The binder covers a helical face of a type II toxin-antitoxin system RelE/ParE family toxin from Parabacteroides, a surface that mixes charged, aromatic and aliphatic side chains. Every structure and binding outcome here is computed by a predictive model, not measured.

Target sequence: MAYQVKWMPNAQSQRKEILYYGLQAFGLNAARKMRESIIHMADLLERNPYMGMQEPLLSHYTYTYRSFVFHANYKLVYRVDEATYTIIVVAIWDTRREPKSLANDIDL

The starting binder has 70 residues and three helices: MSEEELEEYRRKRRQFLSTSPDDPNAEEYAEAFREEGKKVFKENFGDKDPSDLSDEDLKKFSKILEKLAQ

Folding the sequences together gives this model.
């Protein structure tokens, strides 16, 4: 069965903010490339649900969270719901931010 | 957008652009500038997701930001 990506509200907000900021700070071409990267990443993840490594910063939670870096400054954080064949994206995280803040910015 | 809102946007943009990434305040200034861009987007596109915008709408937003930067 094919998996589907769903974006939790905080991850949706983070996606929006990255695109707003990309356009403001780096211009139209950079924003287009970032949008294309996000779309491509979601497509790859649907085909490879376990491609991300387990996320050490979230190891104390009931769900197993996974992540992978898709851009120099960003990683995707997600979990897999096998009961519904759903990849639940909980964050797009700026890797330059304080690592301990990650748990505060996700929908658990 | 009022003249006061425009001046605030430009002030935060300059503050962000003139700050070294190593500055202790760099993240705060980046966040303040991001919030201004979010307001401008919401005024023009509401709650639409930028990842779902057409290329034409993305160009429109870019032109709005360019005018604000001048």
């Amino acid at each position: 069965m094919a998996y589907q990506v769903k974006w939790m509200p905080n991850a949706q907000s983070q996606r929006k903010e990255i695109l707003y900021y990309g356009l403001q700070a780096f211009g139209l071409n950079a924003a287009r490339k970032m949008r294309e990267s996000i779309i491509h990443m979601a497509d790859l993840l649907e085909r490879n649900p376990y491609m991300g490594m387990q996320e050490p910063l979230l190891s104390h939670y009931t769900y197993t969270y996974r992540s992978f870096v898709f851009h120099a400054n960003y990683k995707l954080v997600y979990r897999v719901d096998e009961a519904t064949y759903t990849i639940i994206v909980v964050a797009i995280w700026d890797t330059r931010r304080e690592p301990k803040s990650l748990a505060n910015d996700i929908d658990l | 957008m009022s003249e006061e809102e425009l001046e605030e946007y430009r002030r935060k943009r300059r503050q962000f652009l003139s700050t070294s990434p190593d500055d202790p305040n760099a993240e705060e200034y980046a966040e303040a500038f991001r919030e201004e861009g979010k307001k401008v987007f919401k005024e023009n596109f509401g709650d639409k997701d930028p990842s779902d915008l057409s290329d034409e709408d993305l160009k429109k937003f870019s032109k709005i930001l360019e005018k604000l930067a001048q």

Is Y9H/D47E likely to gain or lose affinity? The binder's Tyr9, in helix 1, grazes target Gln24, and its loop residue Asp47 grazes target Lys16. It is likely to lose affinity. The model cannot place the variant reliably, which such light contacts do not explain, and the starting design stays.

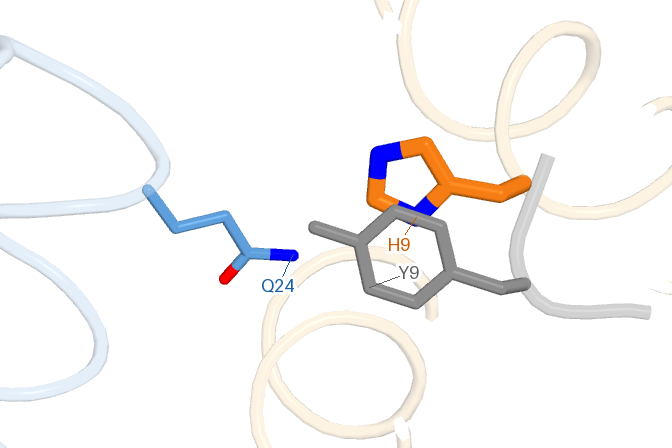
Y9H near target Gln24, with the old side chain gray, the new one orange and target residues blue. These views use one predicted model apiece and draw its polar contacts as dashes; the text follows the consensus of the predictions, so the two can differ.

Is A30S/S51F expected to enhance or reduce affinity? The binder's Ala30, in helix 2, has no steady contact, while Ser51 in the loop hydrogen-bonds to target Arg15. It is expected to enhance affinity, and both swaps carry forward. Ser30 only brushes target Tyr21, but Phe51 lies against target Arg15, Leu19, Arg35, Ile38 and Ile39, with a backbone hydrogen bond to Arg35. Covering this greasy patch plausibly helps, though neither swap is isolated here.

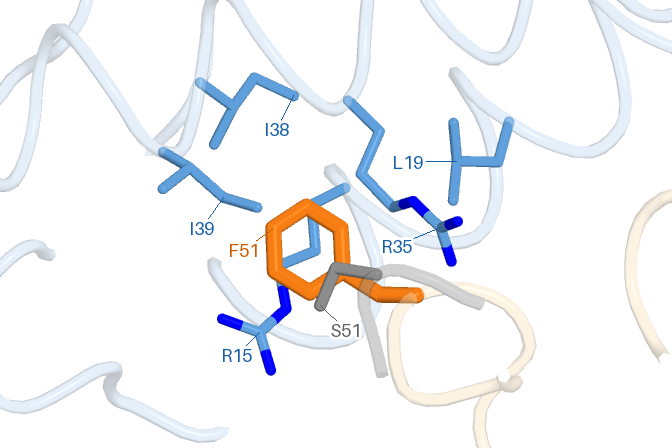
S51F with target Arg15, Leu19, Arg35, Ile38 and Ile39.

Does R34S/F51N improve predicted binding? The binder's Arg34, in helix 2, forms a salt bridge with target Glu17 and rests on Tyr21, while Phe51 covers the Leu19 patch. No, predicted binding is far worse, and no dependable pose emerges. Small polar side chains probably replace neither the charge pair nor the ring's packing.

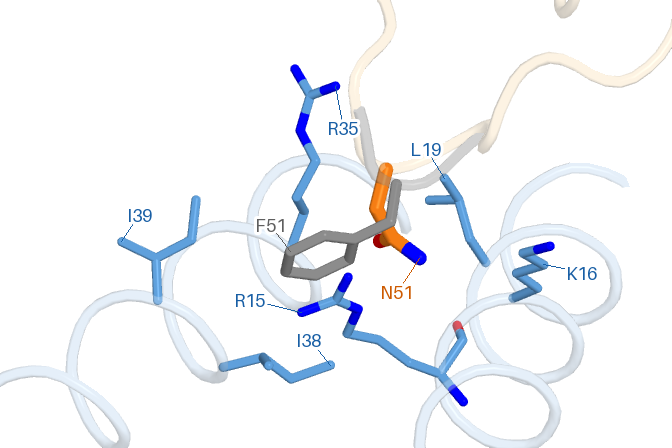
F51N with target Arg15, Leu19, Arg35, Ile38 and Ile39.

Does Y9I/F51E make a better binder? The binder's Tyr9 skims target Gln24, and Phe51 sits between target Arg15 and Arg35. No, the model predicts a much worse one and cannot settle its position. Glutamate might seem suited to the arginines, but it would also face the target's nonpolar Leu19, Ile38 and Ile39. The share due to Y9I is unknown.

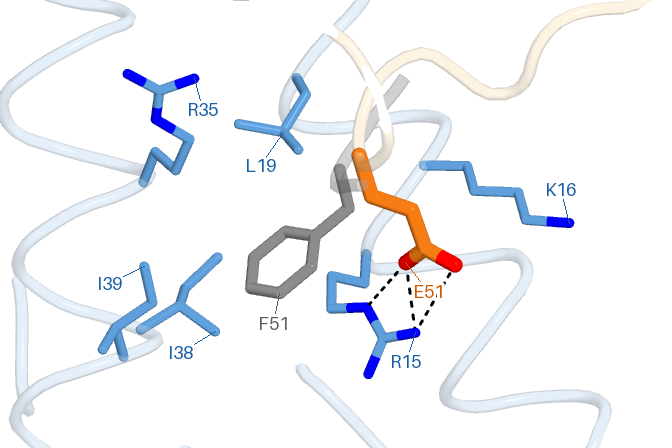
F51E with target Arg15, Leu19, Arg35, Ile38 and Ile39.

Which way does F33Y/F51A shift affinity? The binder's Phe33, in helix 2, meets target Gln24 through packing and a backbone hydrogen bond, while Phe51 spans the greasy patch. Predicted affinity drops steeply, and the pose is uncertain. Losing the ring at 51 may matter, as may the added hydroxyl at 33.

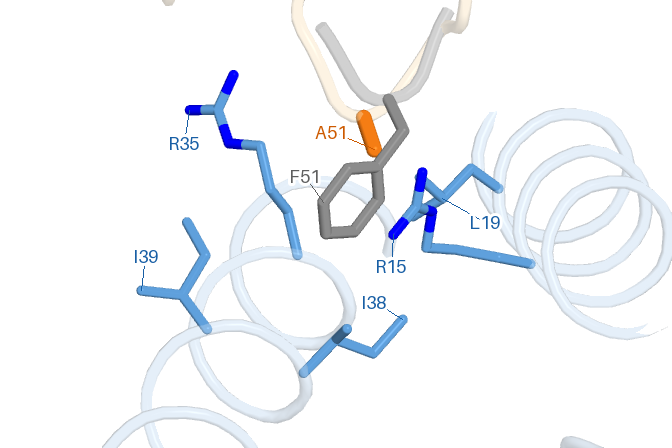
F51A with target Arg15, Leu19, Arg35, Ile38 and Ile39.

Does F51V raise, lower or preserve binding? The binder's Phe51 reaches across the patch to target Ile38. The swap lowers predicted binding. Valine keeps target Arg15, Leu19, Arg35 and Ile39 but loses Ile38 and the backbone hydrogen bond, which suggests that the site needs size as well as nonpolar character.

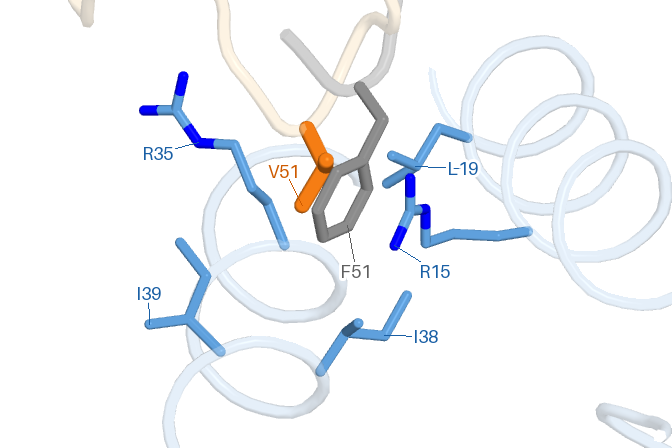
F51V with target Arg15, Leu19, Arg35, Ile38 and Ile39.

Is F16Y likely to gain or lose affinity? The binder's Phe16, in helix 1, leans on target Tyr21 and Ala25. Likely neither, as predicted affinity roughly holds. Tyrosine touches the same pair more lightly, so the hydroxyl seems tolerated without adding anything. Phe16 stays.

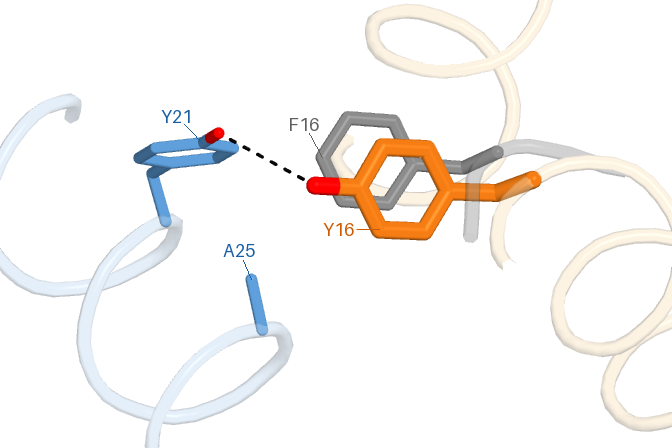
F16Y with target Tyr21 and Ala25.

Is F51A alone expected to enhance or reduce affinity? It removes the binder ring that covers target Leu19, Ile38 and Ile39. It is expected to reduce affinity. Alanine only grazes target Arg15, Leu19 and Arg35, probably leaving the patch uncovered. The loss is milder than with F33Y/F51A, suggesting that F33Y carries its own cost.

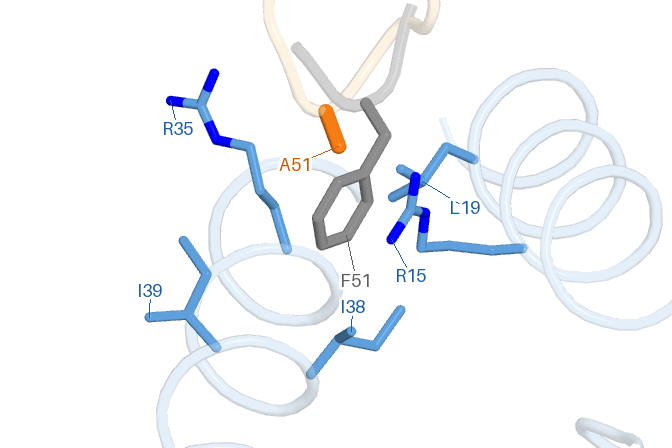
F51A with target Arg15, Leu19, Arg35, Ile38 and Ile39.

Does K38D/L58Y improve predicted binding? The binder's Lys38, in helix 2, pairs with target Glu17 and lies along Tyr20, while Leu58, in helix 3, nestles against target Leu23 and Leu28. No, it is much worse, with no reliable placement. Aspartate could repel Glu17 and tyrosine could crowd the leucines, but the effects cannot be separated.

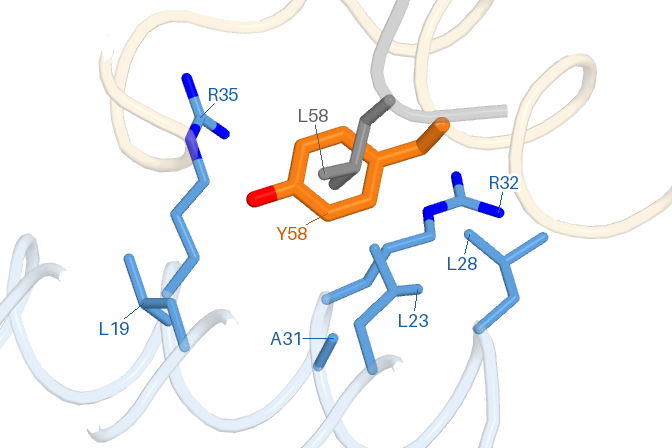
L58Y with target Leu19, Leu23, Leu28, Arg32 and Arg35.

Does R34Y/G37L make a better binder? The binder's Arg34 contacts target Glu17 and Tyr21, and Gly37, one turn along helix 2, hardly reaches target Tyr20 and Gln24. Yes, by prediction it does, and it becomes the best design so far. Tyr34 packs against target Glu17 and Tyr20 and hydrogen-bonds to the Glu17 backbone, while Leu37 meets Tyr20 and Gln24. Both the old Arg34 salt bridge and that of binder Lys38 disappear, so the added packing may outweigh them.

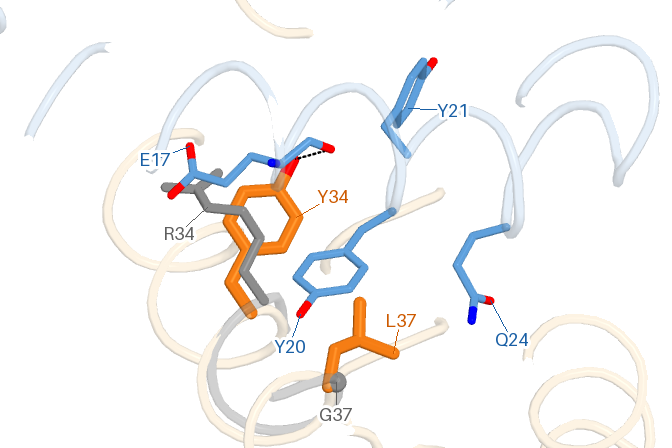
R34Y/G37L with target Glu17, Tyr20, Tyr21 and Gln24, the old binder laid onto the new pose.

Which way does P50K/L58M shift affinity? The binder's Pro50, in the loop, touches target Lys16 and Tyr20, and Leu58 touches target Leu19, Leu23 and Leu28. Predicted affinity falls sharply, and the model finds no convincing pose. The new lysine may be repelled by target Lys16, and flexible methionine may fit less snugly than leucine.

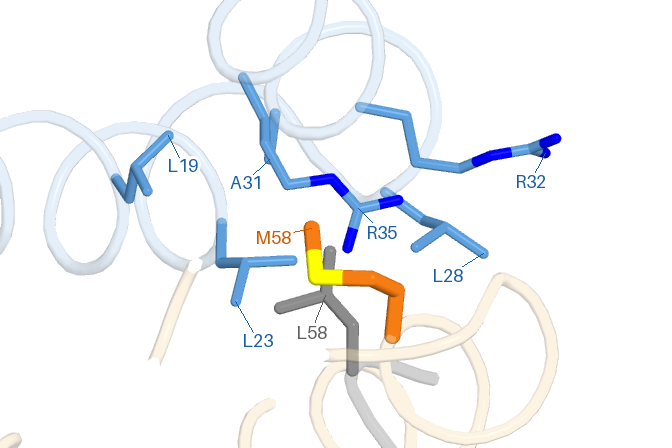
L58M with target Leu19, Leu23, Leu28, Arg32 and Arg35.

Does P50I raise, lower or preserve binding? The binder's Pro50 again starts against target Lys16 and Tyr20. The swap raises predicted binding and is kept. Isoleucine holds both contacts and adds target Leu19, while binder Lys38 and Phe41 settle against Tyr20. Wider nonpolar coverage beside Phe51 probably outweighs the loss of binder Asp49's salt bridge with target Arg15.

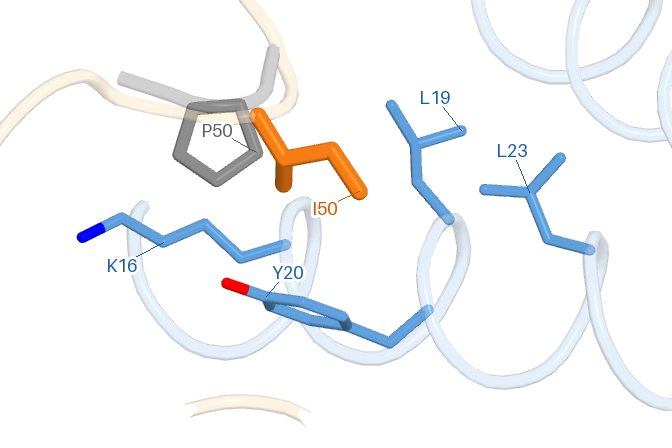
P50I with target Lys16, Leu19, Tyr20 and Leu23.

Is F41L/S62V likely to gain or lose affinity? The binder's Phe41, in helix 2, rests on target Tyr20, and Ser62, in helix 3, on target Leu28. It is likely to lose a great deal, and its placement is unreliable. Leucine gives up a ring-to-ring contact and valine may crowd Leu28, so either could be responsible.

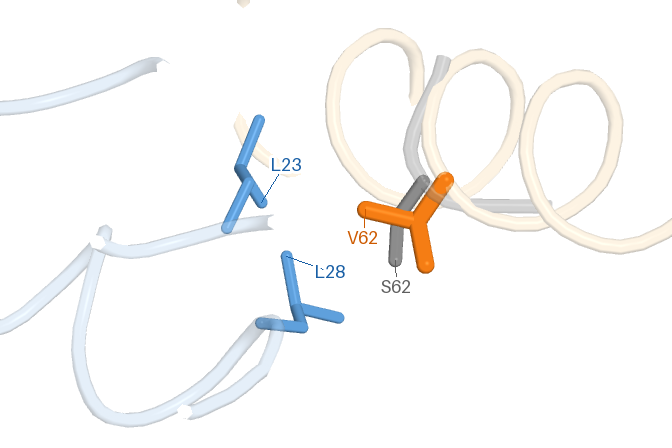
S62V with target Leu23 and Leu28.

Is L58V expected to enhance or reduce affinity? The binder's Leu58 now packs against target Leu28. It is expected to reduce affinity greatly. Valine keeps that contact, but binder Leu53 loses its backbone hydrogen bond to target Arg35, Asp55 loses its salt bridge there, and Lys59 nears the like charge of target Arg32. Leucine's shape may be what seats helix 3.

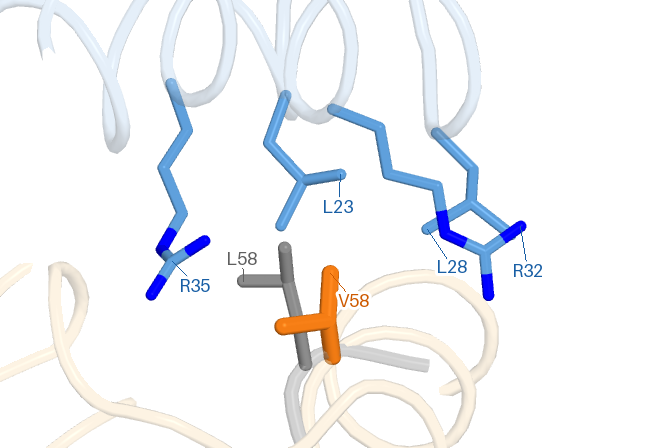
L58V with target Leu23, Leu28, Arg32 and Arg35.

Does L37V/D55E improve predicted binding? The binder's Leu37 contacts target Tyr20 and Gln24, and Asp55, in helix 3, pairs with target Arg35. No, it makes predicted binding worse. Val37 no longer reaches Gln24. Glu55 bridges target Arg32 and Arg35 but also approaches target Glu36, so lost packing or repulsion could explain the decline.

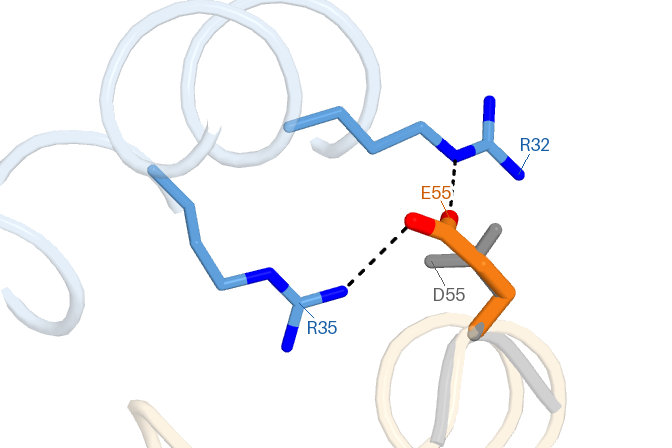
D55E with target Arg32 and Arg35.

Does Y34R/F51A make a better binder? The binder's Tyr34 lies against target Glu17 and Tyr20, and Phe51 still covers the greasy patch. No, the prediction is a worse one. Arg34 regains the Glu17 salt bridge and touches target Tyr20, Tyr21 and Gln24, but Ala51 contacts only target Arg15. Given the result for F51A alone, the missing ring is the likelier cause.

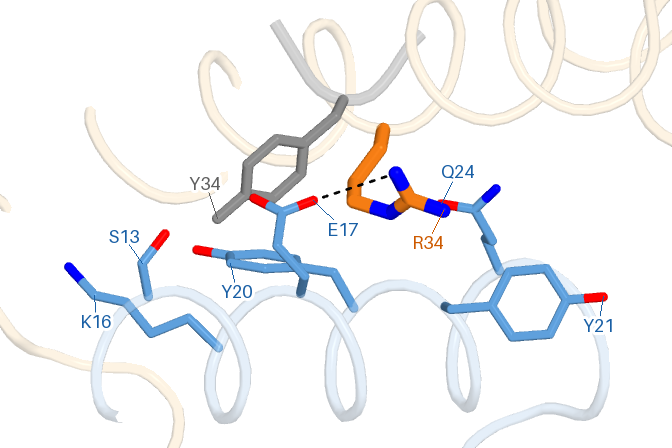
Y34R with target Glu17, Tyr20, Tyr21 and Gln24.

Which way does Y34R alone shift affinity? It replaces the binder tyrosine that packs against target Glu17 and Tyr20. Predicted affinity rises, making this the best design so far. Arginine pairs with Glu17, lies along target Tyr20, Tyr21 and Gln24, and hydrogen-bonds to Gln24, while binder Ser30 gains a backbone hydrogen bond to Gln24. Its long, charged side chain seems to suit this mixed surface, which suggests that G37L drove the earlier gain from R34Y/G37L.

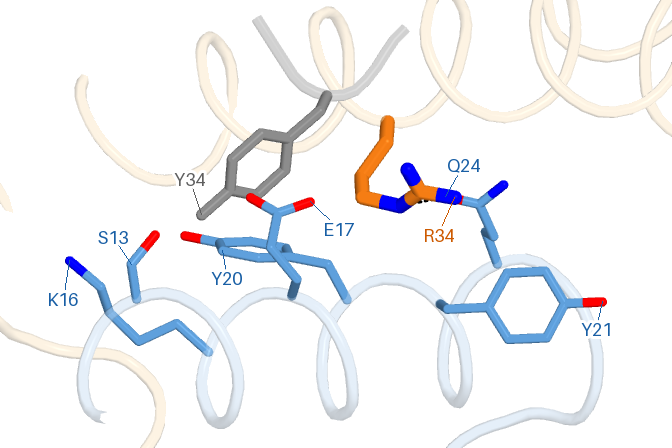
Y34R with target Glu17, Tyr20, Tyr21 and Gln24.

Does S30N raise, lower or preserve binding? The binder's Ser30 hydrogen-bonds to target Gln24, including through the backbone. The swap roughly preserves predicted binding, and Ser30 stays. Asparagine keeps that bonding and adds contact with target Tyr21, though binder Phe41 slips off Tyr20 as Leu37 meets it. Either small polar residue appears to serve.

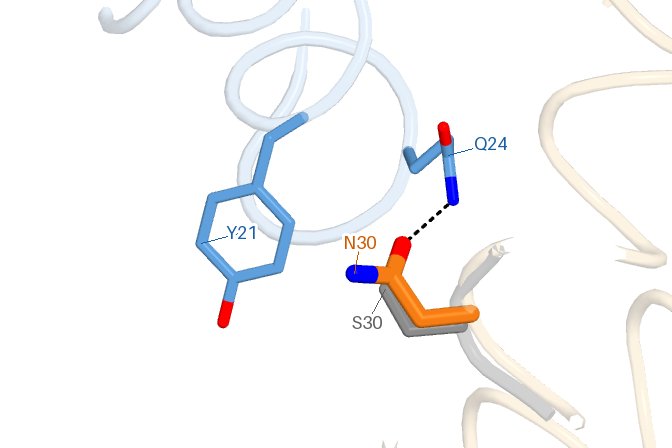
S30N with target Tyr21 and Gln24.

Is F41I likely to gain or lose affinity? The binder's Phe41 sets its ring against target Tyr20. It is likely to lose affinity heavily. Isoleucine still touches Tyr20, but binder Phe16 leaves target Gln24 and Ala25, Ser30 loses its backbone hydrogen bond, and Leu17 moves onto target Tyr21 and Gln24. The aromatic ring may help hold the binder in position, which would also fit F41L/S62V.

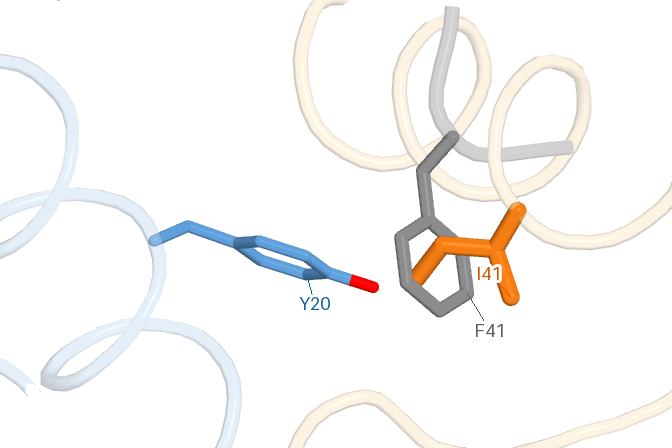
F41I with target Tyr20.

The best design overall carries A30S/G37L/P50I/S51F, with Arg34 restored. It is predicted to bind far better than the start, and its interface is modelled with confidence: MSEEELEEYRRKRRQFLSTSPDDPNAEEYSEAFREELKKVFKENFGDKDIFDLSDEDLKKFSKILEKLAQ

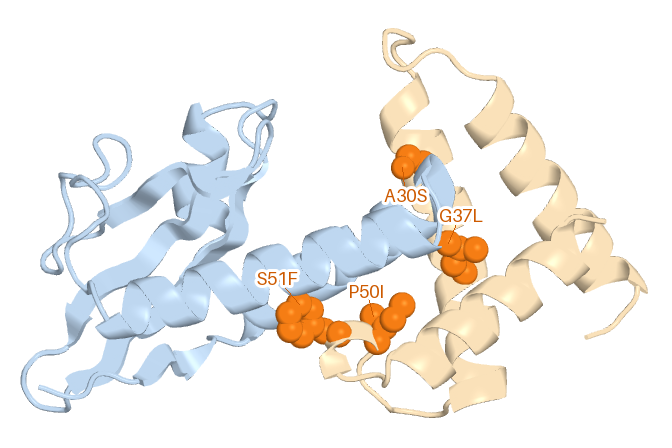
The whole final complex, with the target pale blue, the binder pale orange and side chains that differ from the start as orange spheres.

The predictions favor a large nonpolar ring at binder position 51, covering target Leu19, Ile38 and Ile39 between Arg15 and Arg35, with isoleucine beside it at 50. Along helix 2 they favor arginine at 34 for target Glu17 and Gln24, phenylalanine at 41 against target Tyr20, and probably leucine at 37. Binder Phe33 and Lys38 are worth keeping, although both are changed only in pairs. Helix 3 does best with leucine at 58 against target Leu28, with binder Asp55 pairing with target Arg32 and Arg35.

Binder position 16 accepts phenylalanine or tyrosine, and position 30 serine or asparagine. The predictions argue against shrinking position 51, against isoleucine at 41 and against valine at 58. From paired swaps alone, they also discourage polar or charged residues at 51, lysine at 50 and an acid at 38 facing target Glu17.